# Mutating an antibody Fv against a PhoU domain-containing protein

Our target is a PhoU domain-containing protein from Gemmataceae: MDEIAELRDALDRLHAAMDDLVVRGVRAAGSAHLARLTSLRDEFRTAGAEHLAEKLTTLVDAVQAGERSAAGALMRAVTTFRLFDRMLTLEVARGVLAPPPPAPEFGDEDAHEEDA

Here is our starting Fv, with each chain numbered sequentially: VH: QVQLVESGGGVVQPGRSLRLSCAASGFIFIFHYMHWVRQTTGKGLEWVAIIGFFGDEKYYADSVKGRLTISRDNSKNTLYLQMNSLRVEDTALYYCARAKYVSGGSYSVFGIWGQGTMVTVSS VL: DIQMTQSPSTLSASVGDRVTITCRASQSISSYLAWYQQKPGKAPNLLIYKASTLHSGVPSRFSGSGSGTEFTLTISSLQPDDFATYYCQQYYSSITFGQGTRVEIK

Every structure and binding outcome that follows is a computed prediction; none is measured in the laboratory.

## 1. Heavy position 54

We begin with F to L at heavy position 54, and predicted binding worsens sharply. The phenylalanine, in CDR-H2, rests against target L83, M87 and L90, a hydrophobic stretch of helix. With leucine, no reliable complex emerges. Leucine is hydrophobic too, so the ring's breadth probably matters. We keep the starting design.

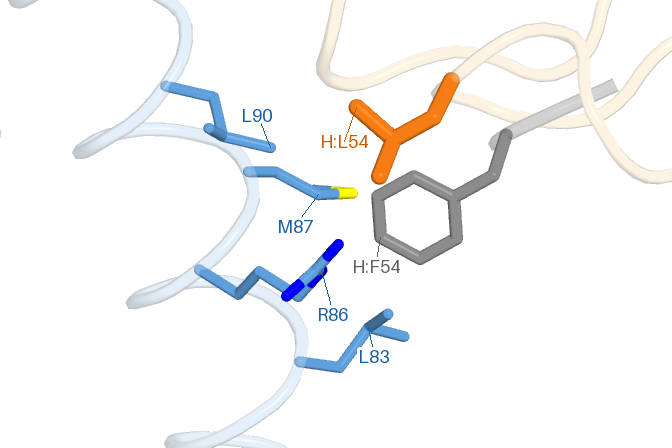
F to L at heavy position 54, with the old side chain gray, the new one orange, and target L83, R86, M87 and L90 blue. Throughout, dashed lines are the polar contacts of just the one model drawn; the text follows the consensus of the predictions, so the two can differ.

## 2. Heavy position 31

Judged against the best design so far, the mutant with F to Y at heavy position 31 has a far looser predicted hold. This CDR-H1 ring sits among target L7, A49, F84 and M87. Tyrosine adds only a hydroxyl, yet the Fv can no longer be placed with confidence. Those nonpolar neighbours presumably offer a hydroxyl little in exchange for the water it gives up.

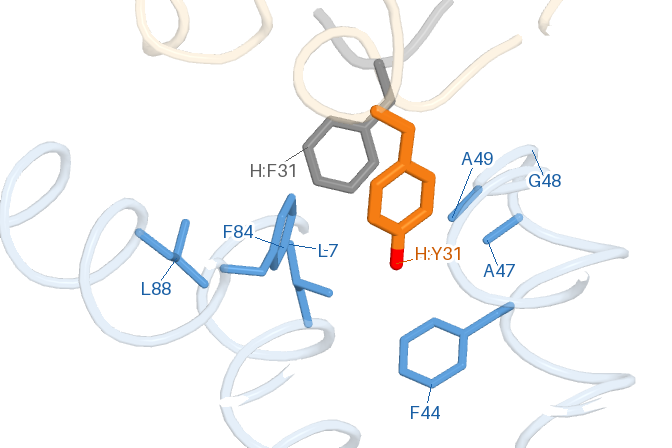
F to Y at heavy position 31, with target residues including L7, A49, F84 and L88.

## 3. Heavy position 31

F to G at heavy position 31 seems to diminish predicted affinity greatly. Glycine removes the whole side chain that meets target L7, A49, F84 and M87, and the binding mode becomes uncertain. Lost hydrophobic packing is the likely cause, perhaps along with a floppier loop.

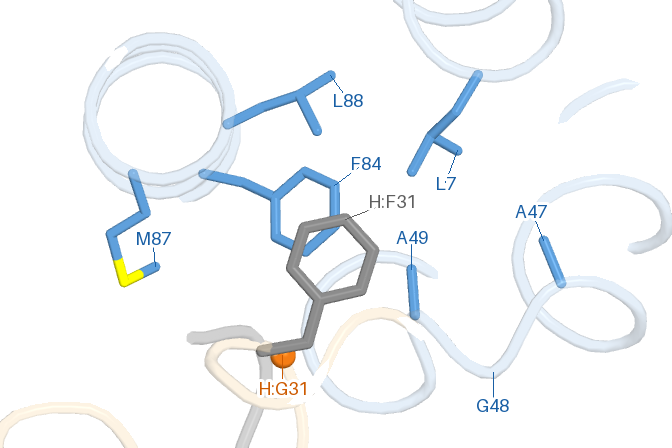
F to G at heavy position 31, with target residues including L7, A49, F84 and M87.

## 4. Heavy position 32

Should the binder carry H to F at heavy position 32, its affinity is expected to rise. Both rings lie against target G48. Glycine leaves its backbone exposed, and a less polar ring may cover it better here. The Fv also shifts: heavy S103 now touches target E54, while heavy Y101 loses its hydrogen bond to that residue. We carry this mutation forward.

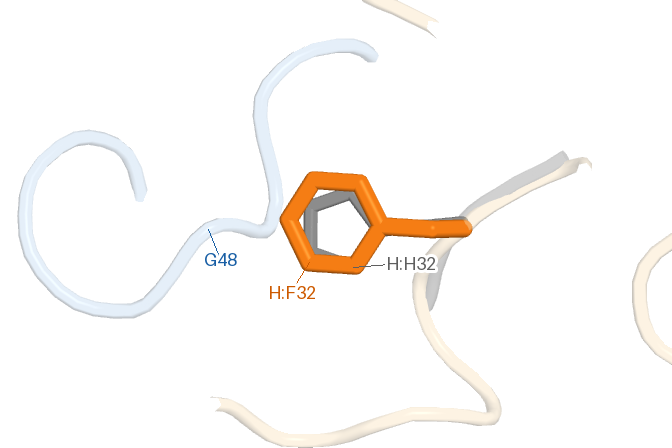
H to F at heavy position 32, beside target G48.

## 5. Heavy position 28

Now we consider I to W at heavy position 28, and modelled binding becomes much worse. The isoleucine, in CDR-H1, leans on target I4. With tryptophan we get no dependable structure, so we can only suspect that its bulky rings do not fit. Isoleucine stays.

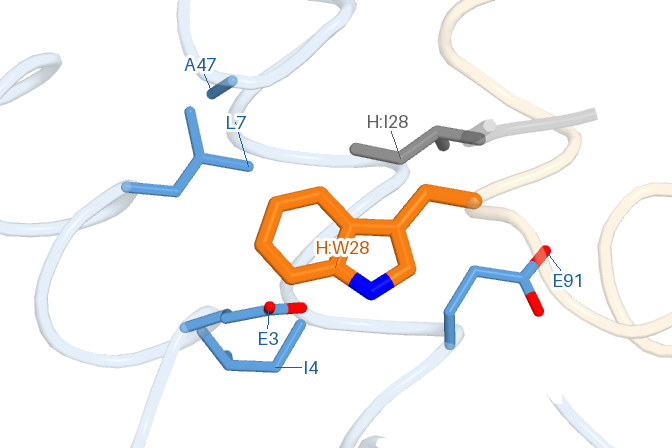
I to W at heavy position 28, with target E3, I4, L7, A47 and E91.

## 6. Heavy position 101

Compared with the best design so far, Y to L at heavy position 101 gives a far looser computed grip. This CDR-H3 tyrosine lies across target E50, H51 and E54 and makes a backbone hydrogen bond with E50. The mutant finds no convincing position. A broad ring with a polar tip plausibly suits this charged surface better than leucine does.

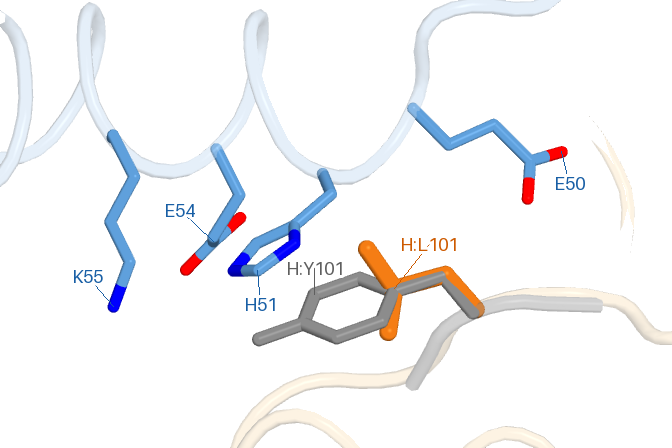
Y to L at heavy position 101, laid onto the earlier pose, with target E50, H51, E54 and K55.

## 7. Heavy position 30

I to V at heavy position 30 appears to cut predicted affinity severely. Isoleucine reaches from CDR-H1 to target M87 and L90. Valine is just one carbon smaller, yet the arrangement of the complex is left in doubt. We might infer that this hydrophobic contact needs isoleucine's full reach.

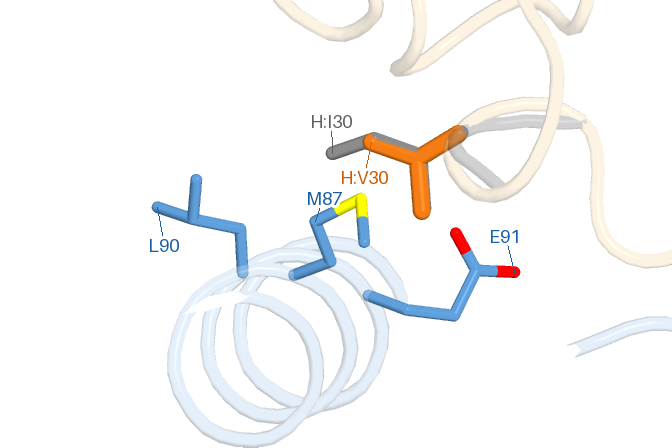
I to V at heavy position 30, laid onto the earlier pose, with target M87, L90 and E91.

## 8. Heavy position 31

If we make F to W at heavy position 31, affinity is predicted to fall. Tryptophan keeps the contacts with target L7, A49, F84 and M87, and trades G48 for A47 and L88. Meanwhile, heavy I30 loses touch with target L90. The site seems to admit a larger hydrophobic ring, but at a cost to the packing next door. We keep phenylalanine.

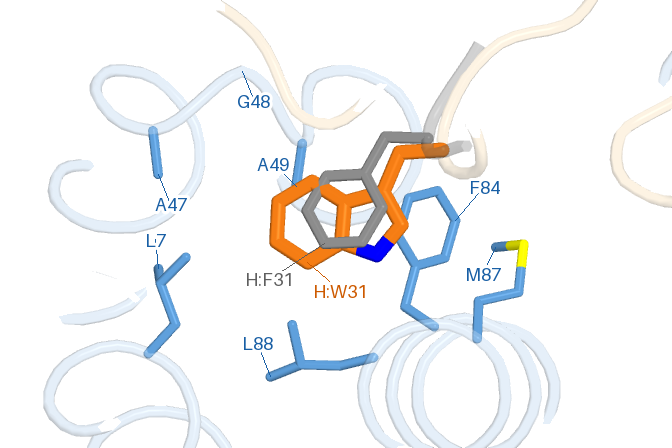
F to W at heavy position 31, with the old binder laid onto the new pose, among target residues including L7, A47, F84 and L88.

## 9. Heavy positions 100 and 101

Here we pair K to S at heavy position 100 with Y to H at heavy position 101: predicted binding worsens greatly. The lysine only grazes target E50, whereas the tyrosine covers target E50, H51 and E54. The mutant has no trustworthy placement. Losing the tyrosine is a natural suspect, given mutant 6, but we cannot separate these mutations.

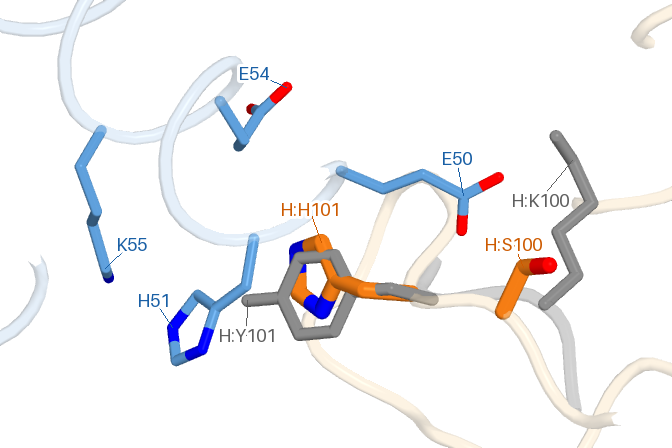
K to S at heavy position 100 and Y to H at heavy position 101, laid onto the earlier pose, with target E50, H51, E54 and K55.

## 10. Heavy positions 32 and 103

Against the best design so far, F to Q at heavy position 32 with S to T at heavy position 103 gives a much weaker modelled hold. Beforehand, the phenylalanine meets target G48 and the serine meets target E54; afterwards, the docking is unresolved. The missing ring, threonine's extra methyl, or both could be responsible.

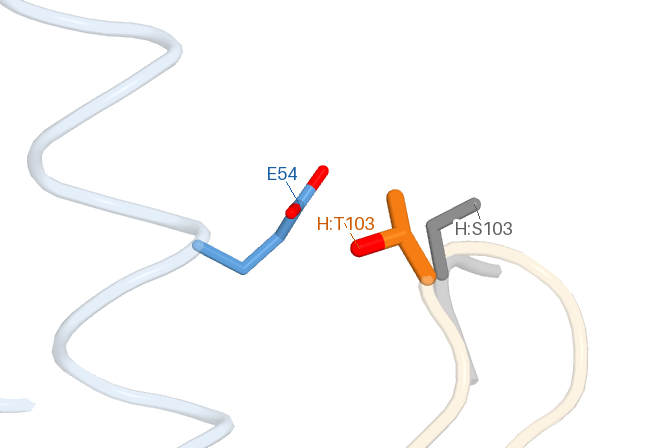
S to T at heavy position 103, laid onto the earlier pose, beside target E54.

## 11. Heavy position 53

F to Y at heavy position 53 seems to enhance computed affinity. Either ring, in CDR-H2, sits against target L83 and M87, so the contacts do not explain the gain. Unlike heavy position 31, this site may let a hydroxyl reach polar surroundings. This mutant becomes the best design so far.

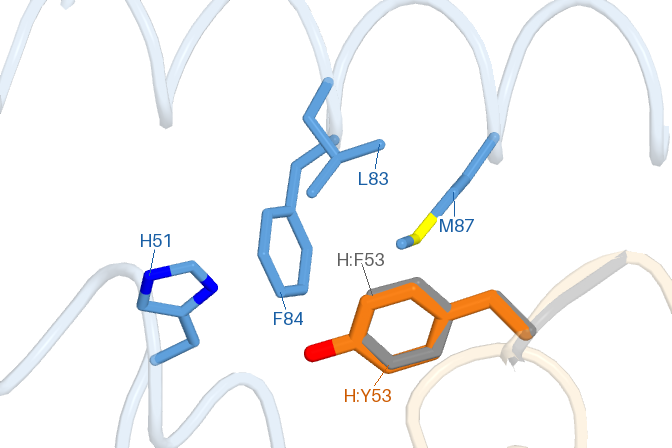
F to Y at heavy position 53, with the old binder laid onto the new pose, beside target H51, L83, F84 and M87.

## 12. Heavy position 101 and light position 32

Should we combine Y to G at heavy position 101 with Y to A at light position 32, predicted affinity will drop steeply. The heavy tyrosine spans target E50, H51 and E54, and by now also hydrogen bonds to target K55. The light tyrosine, in CDR-L1, touches target H112 and D115 and hydrogen bonds to the H112 backbone. Without these rings no clear complex appears, and either loss could matter.

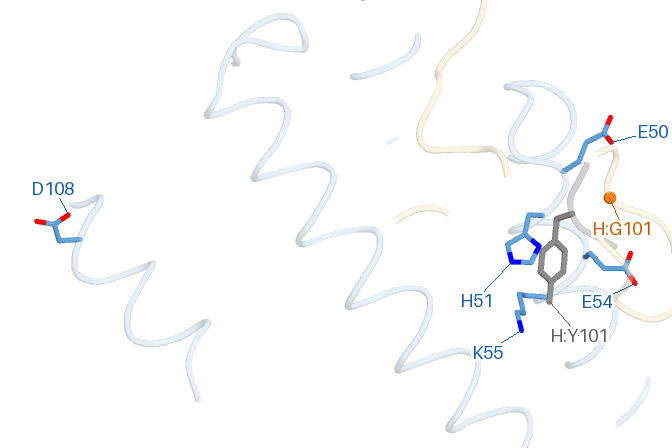
Y to G at heavy position 101, with target E50, H51, E54, K55 and D108.

## 13. Heavy position 107 and light position 95

We turn to Y to R at heavy position 107 with I to P at light position 95: predicted binding improves greatly. The CDR-H3 tyrosine hydrogen bonds to target H51, which arginine merely brushes. Light position 95, in CDR-L3, has no lasting target contact before or after. The contacts therefore leave the gain unexplained. Arginine might complement the acidic target, or proline might steady its loop, but neither is tested alone. We carry both forward.

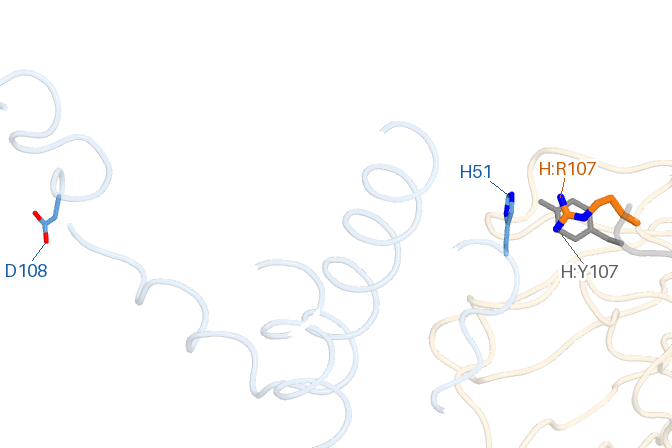
Y to R at heavy position 107, with target H51 and D108.

## 14. Light position 91

Set beside the best design so far, the mutant with Y to F at light position 91 is predicted to hold far more loosely. Neither residue consistently touches the target, yet the Fv moves. Heavy K100 gains a salt bridge to target E50 and heavy R107 a hydrogen bond to target H51, while heavy Y101 loses its bond to target K55. The effect is presumably indirect, and we retain tyrosine.

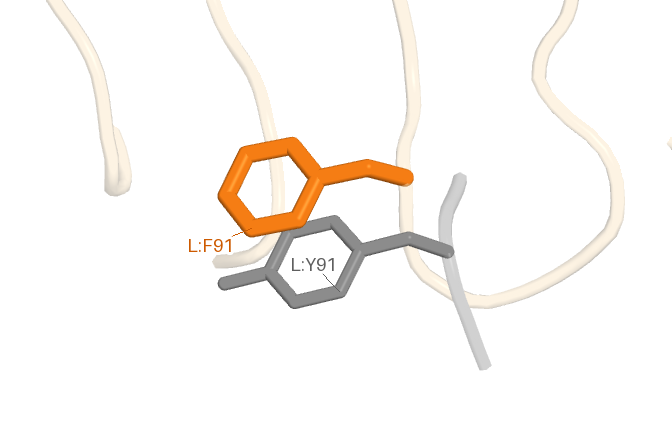
Y to F at light position 91, with no target residue near enough to draw.

## 15. Heavy position 32 and light position 55

F to H at heavy position 32, together with H to Q at light position 55, appears to lower modelled affinity. The restored histidine still meets target G48, and neither CDR-L2 residue steadily engages the target. As the Fv shifts, heavy F31 parts from target L7, G48 and L88. New contacts, heavy I28 with target E91 and heavy R107 with target H51, apparently do not compensate.

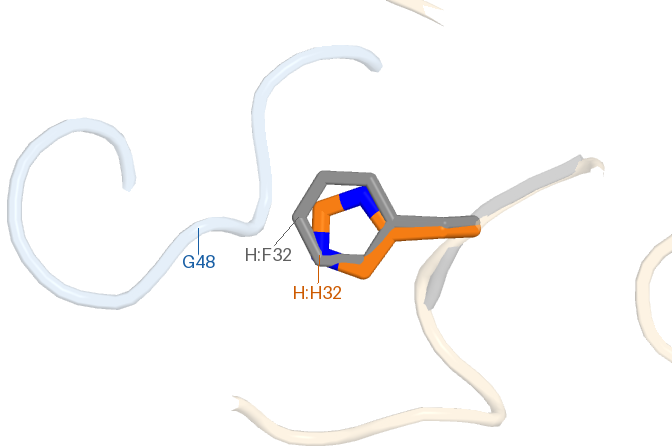
F to H at heavy position 32, with the old binder laid onto the new pose, beside target G48.

## 16. Heavy position 32

If the binder takes F to H at heavy position 32 alone, its affinity is expected to decline. Histidine keeps the contact with target G48, but the pose changes. Heavy F31 leaves target G48 and L88, and heavy Y101 releases target K55, although heavy K100 and R107 gain polar links to target E50 and H51, respectively. In this background, phenylalanine may help seat its neighbour.

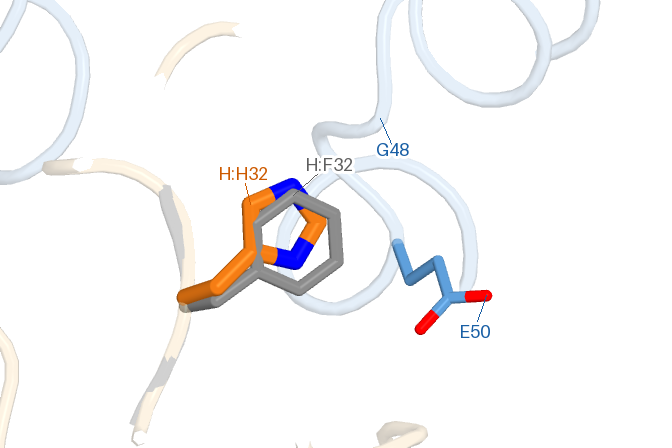
F to H at heavy position 32, with target G48 and E50.

## 17. Heavy position 32 and light position 91

Now take F to H at heavy position 32 with Y to F at light position 91: predicted binding holds about level. Histidine stays against target G48, and the light residue still makes no steady contact. Heavy F31 loses target G48 and L88, while heavy Y59 gains hydrogen bonds to the backbone of target P104 and F106, and heavy K100 forms a salt bridge with target E50. These may offset the losses. Each mutation is unfavourable alone, so their effects do not simply add. We adopt neither.

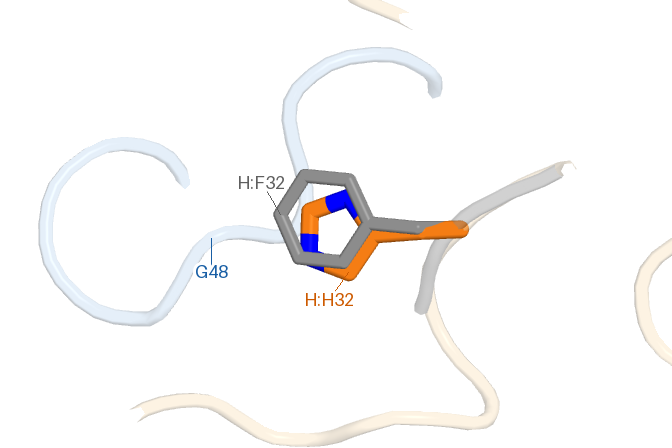
F to H at heavy position 32, with the old binder laid onto the new pose, next to target G48.

## What this target wants

Our best design overall carries heavy F32, Y53 and R107 with light P95, and is predicted to bind far better than the start, through a confidently modelled interface: VH: QVQLVESGGGVVQPGRSLRLSCAASGFIFIFFYMHWVRQTTGKGLEWVAIIGYFGDEKYYADSVKGRLTISRDNSKNTLYLQMNSLRVEDTALYYCARAKYVSGGSRSVFGIWGQGTMVTVSS VL: DIQMTQSPSTLSASVGDRVTITCRASQSISSYLAWYQQKPGKAPNLLIYKASTLHSGVPSRFSGSGSGTEFTLTISSLQPDDFATYYCQQYYSSPTFGQGTRVEIK

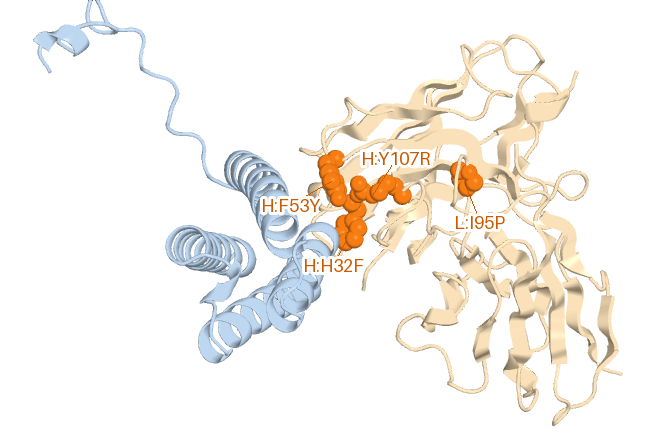
The whole final complex, with the target pale blue, the binder pale orange, and side chains that differ from the start as orange spheres.

The predictions favour a closely fitted hydrophobic core: heavy I30 against target M87 and L90, heavy F31 among target L7, F84, M87 and L88, and heavy F54 along the target helix from L83 to L90. Beside that core, they prefer phenylalanine at heavy position 32, over target G48.

Where the surface turns polar, they favour tyrosine. In the final model, heavy Y53 hydrogen bonds to target H51, and heavy Y101 covers target E50, H51 and E54 while bonding to K55. Heavy framework residues N74, S75 and N77 bond to target R94, though they remain untested. Heavy R107 and light P95 have support only as a pair.

Finally, the predictions advise against shrinking the core side chains, adding a hydroxyl or bulk at heavy position 31, putting tryptophan at heavy position 28, replacing heavy Y101, or removing the hydroxyl of light Y91 on its own.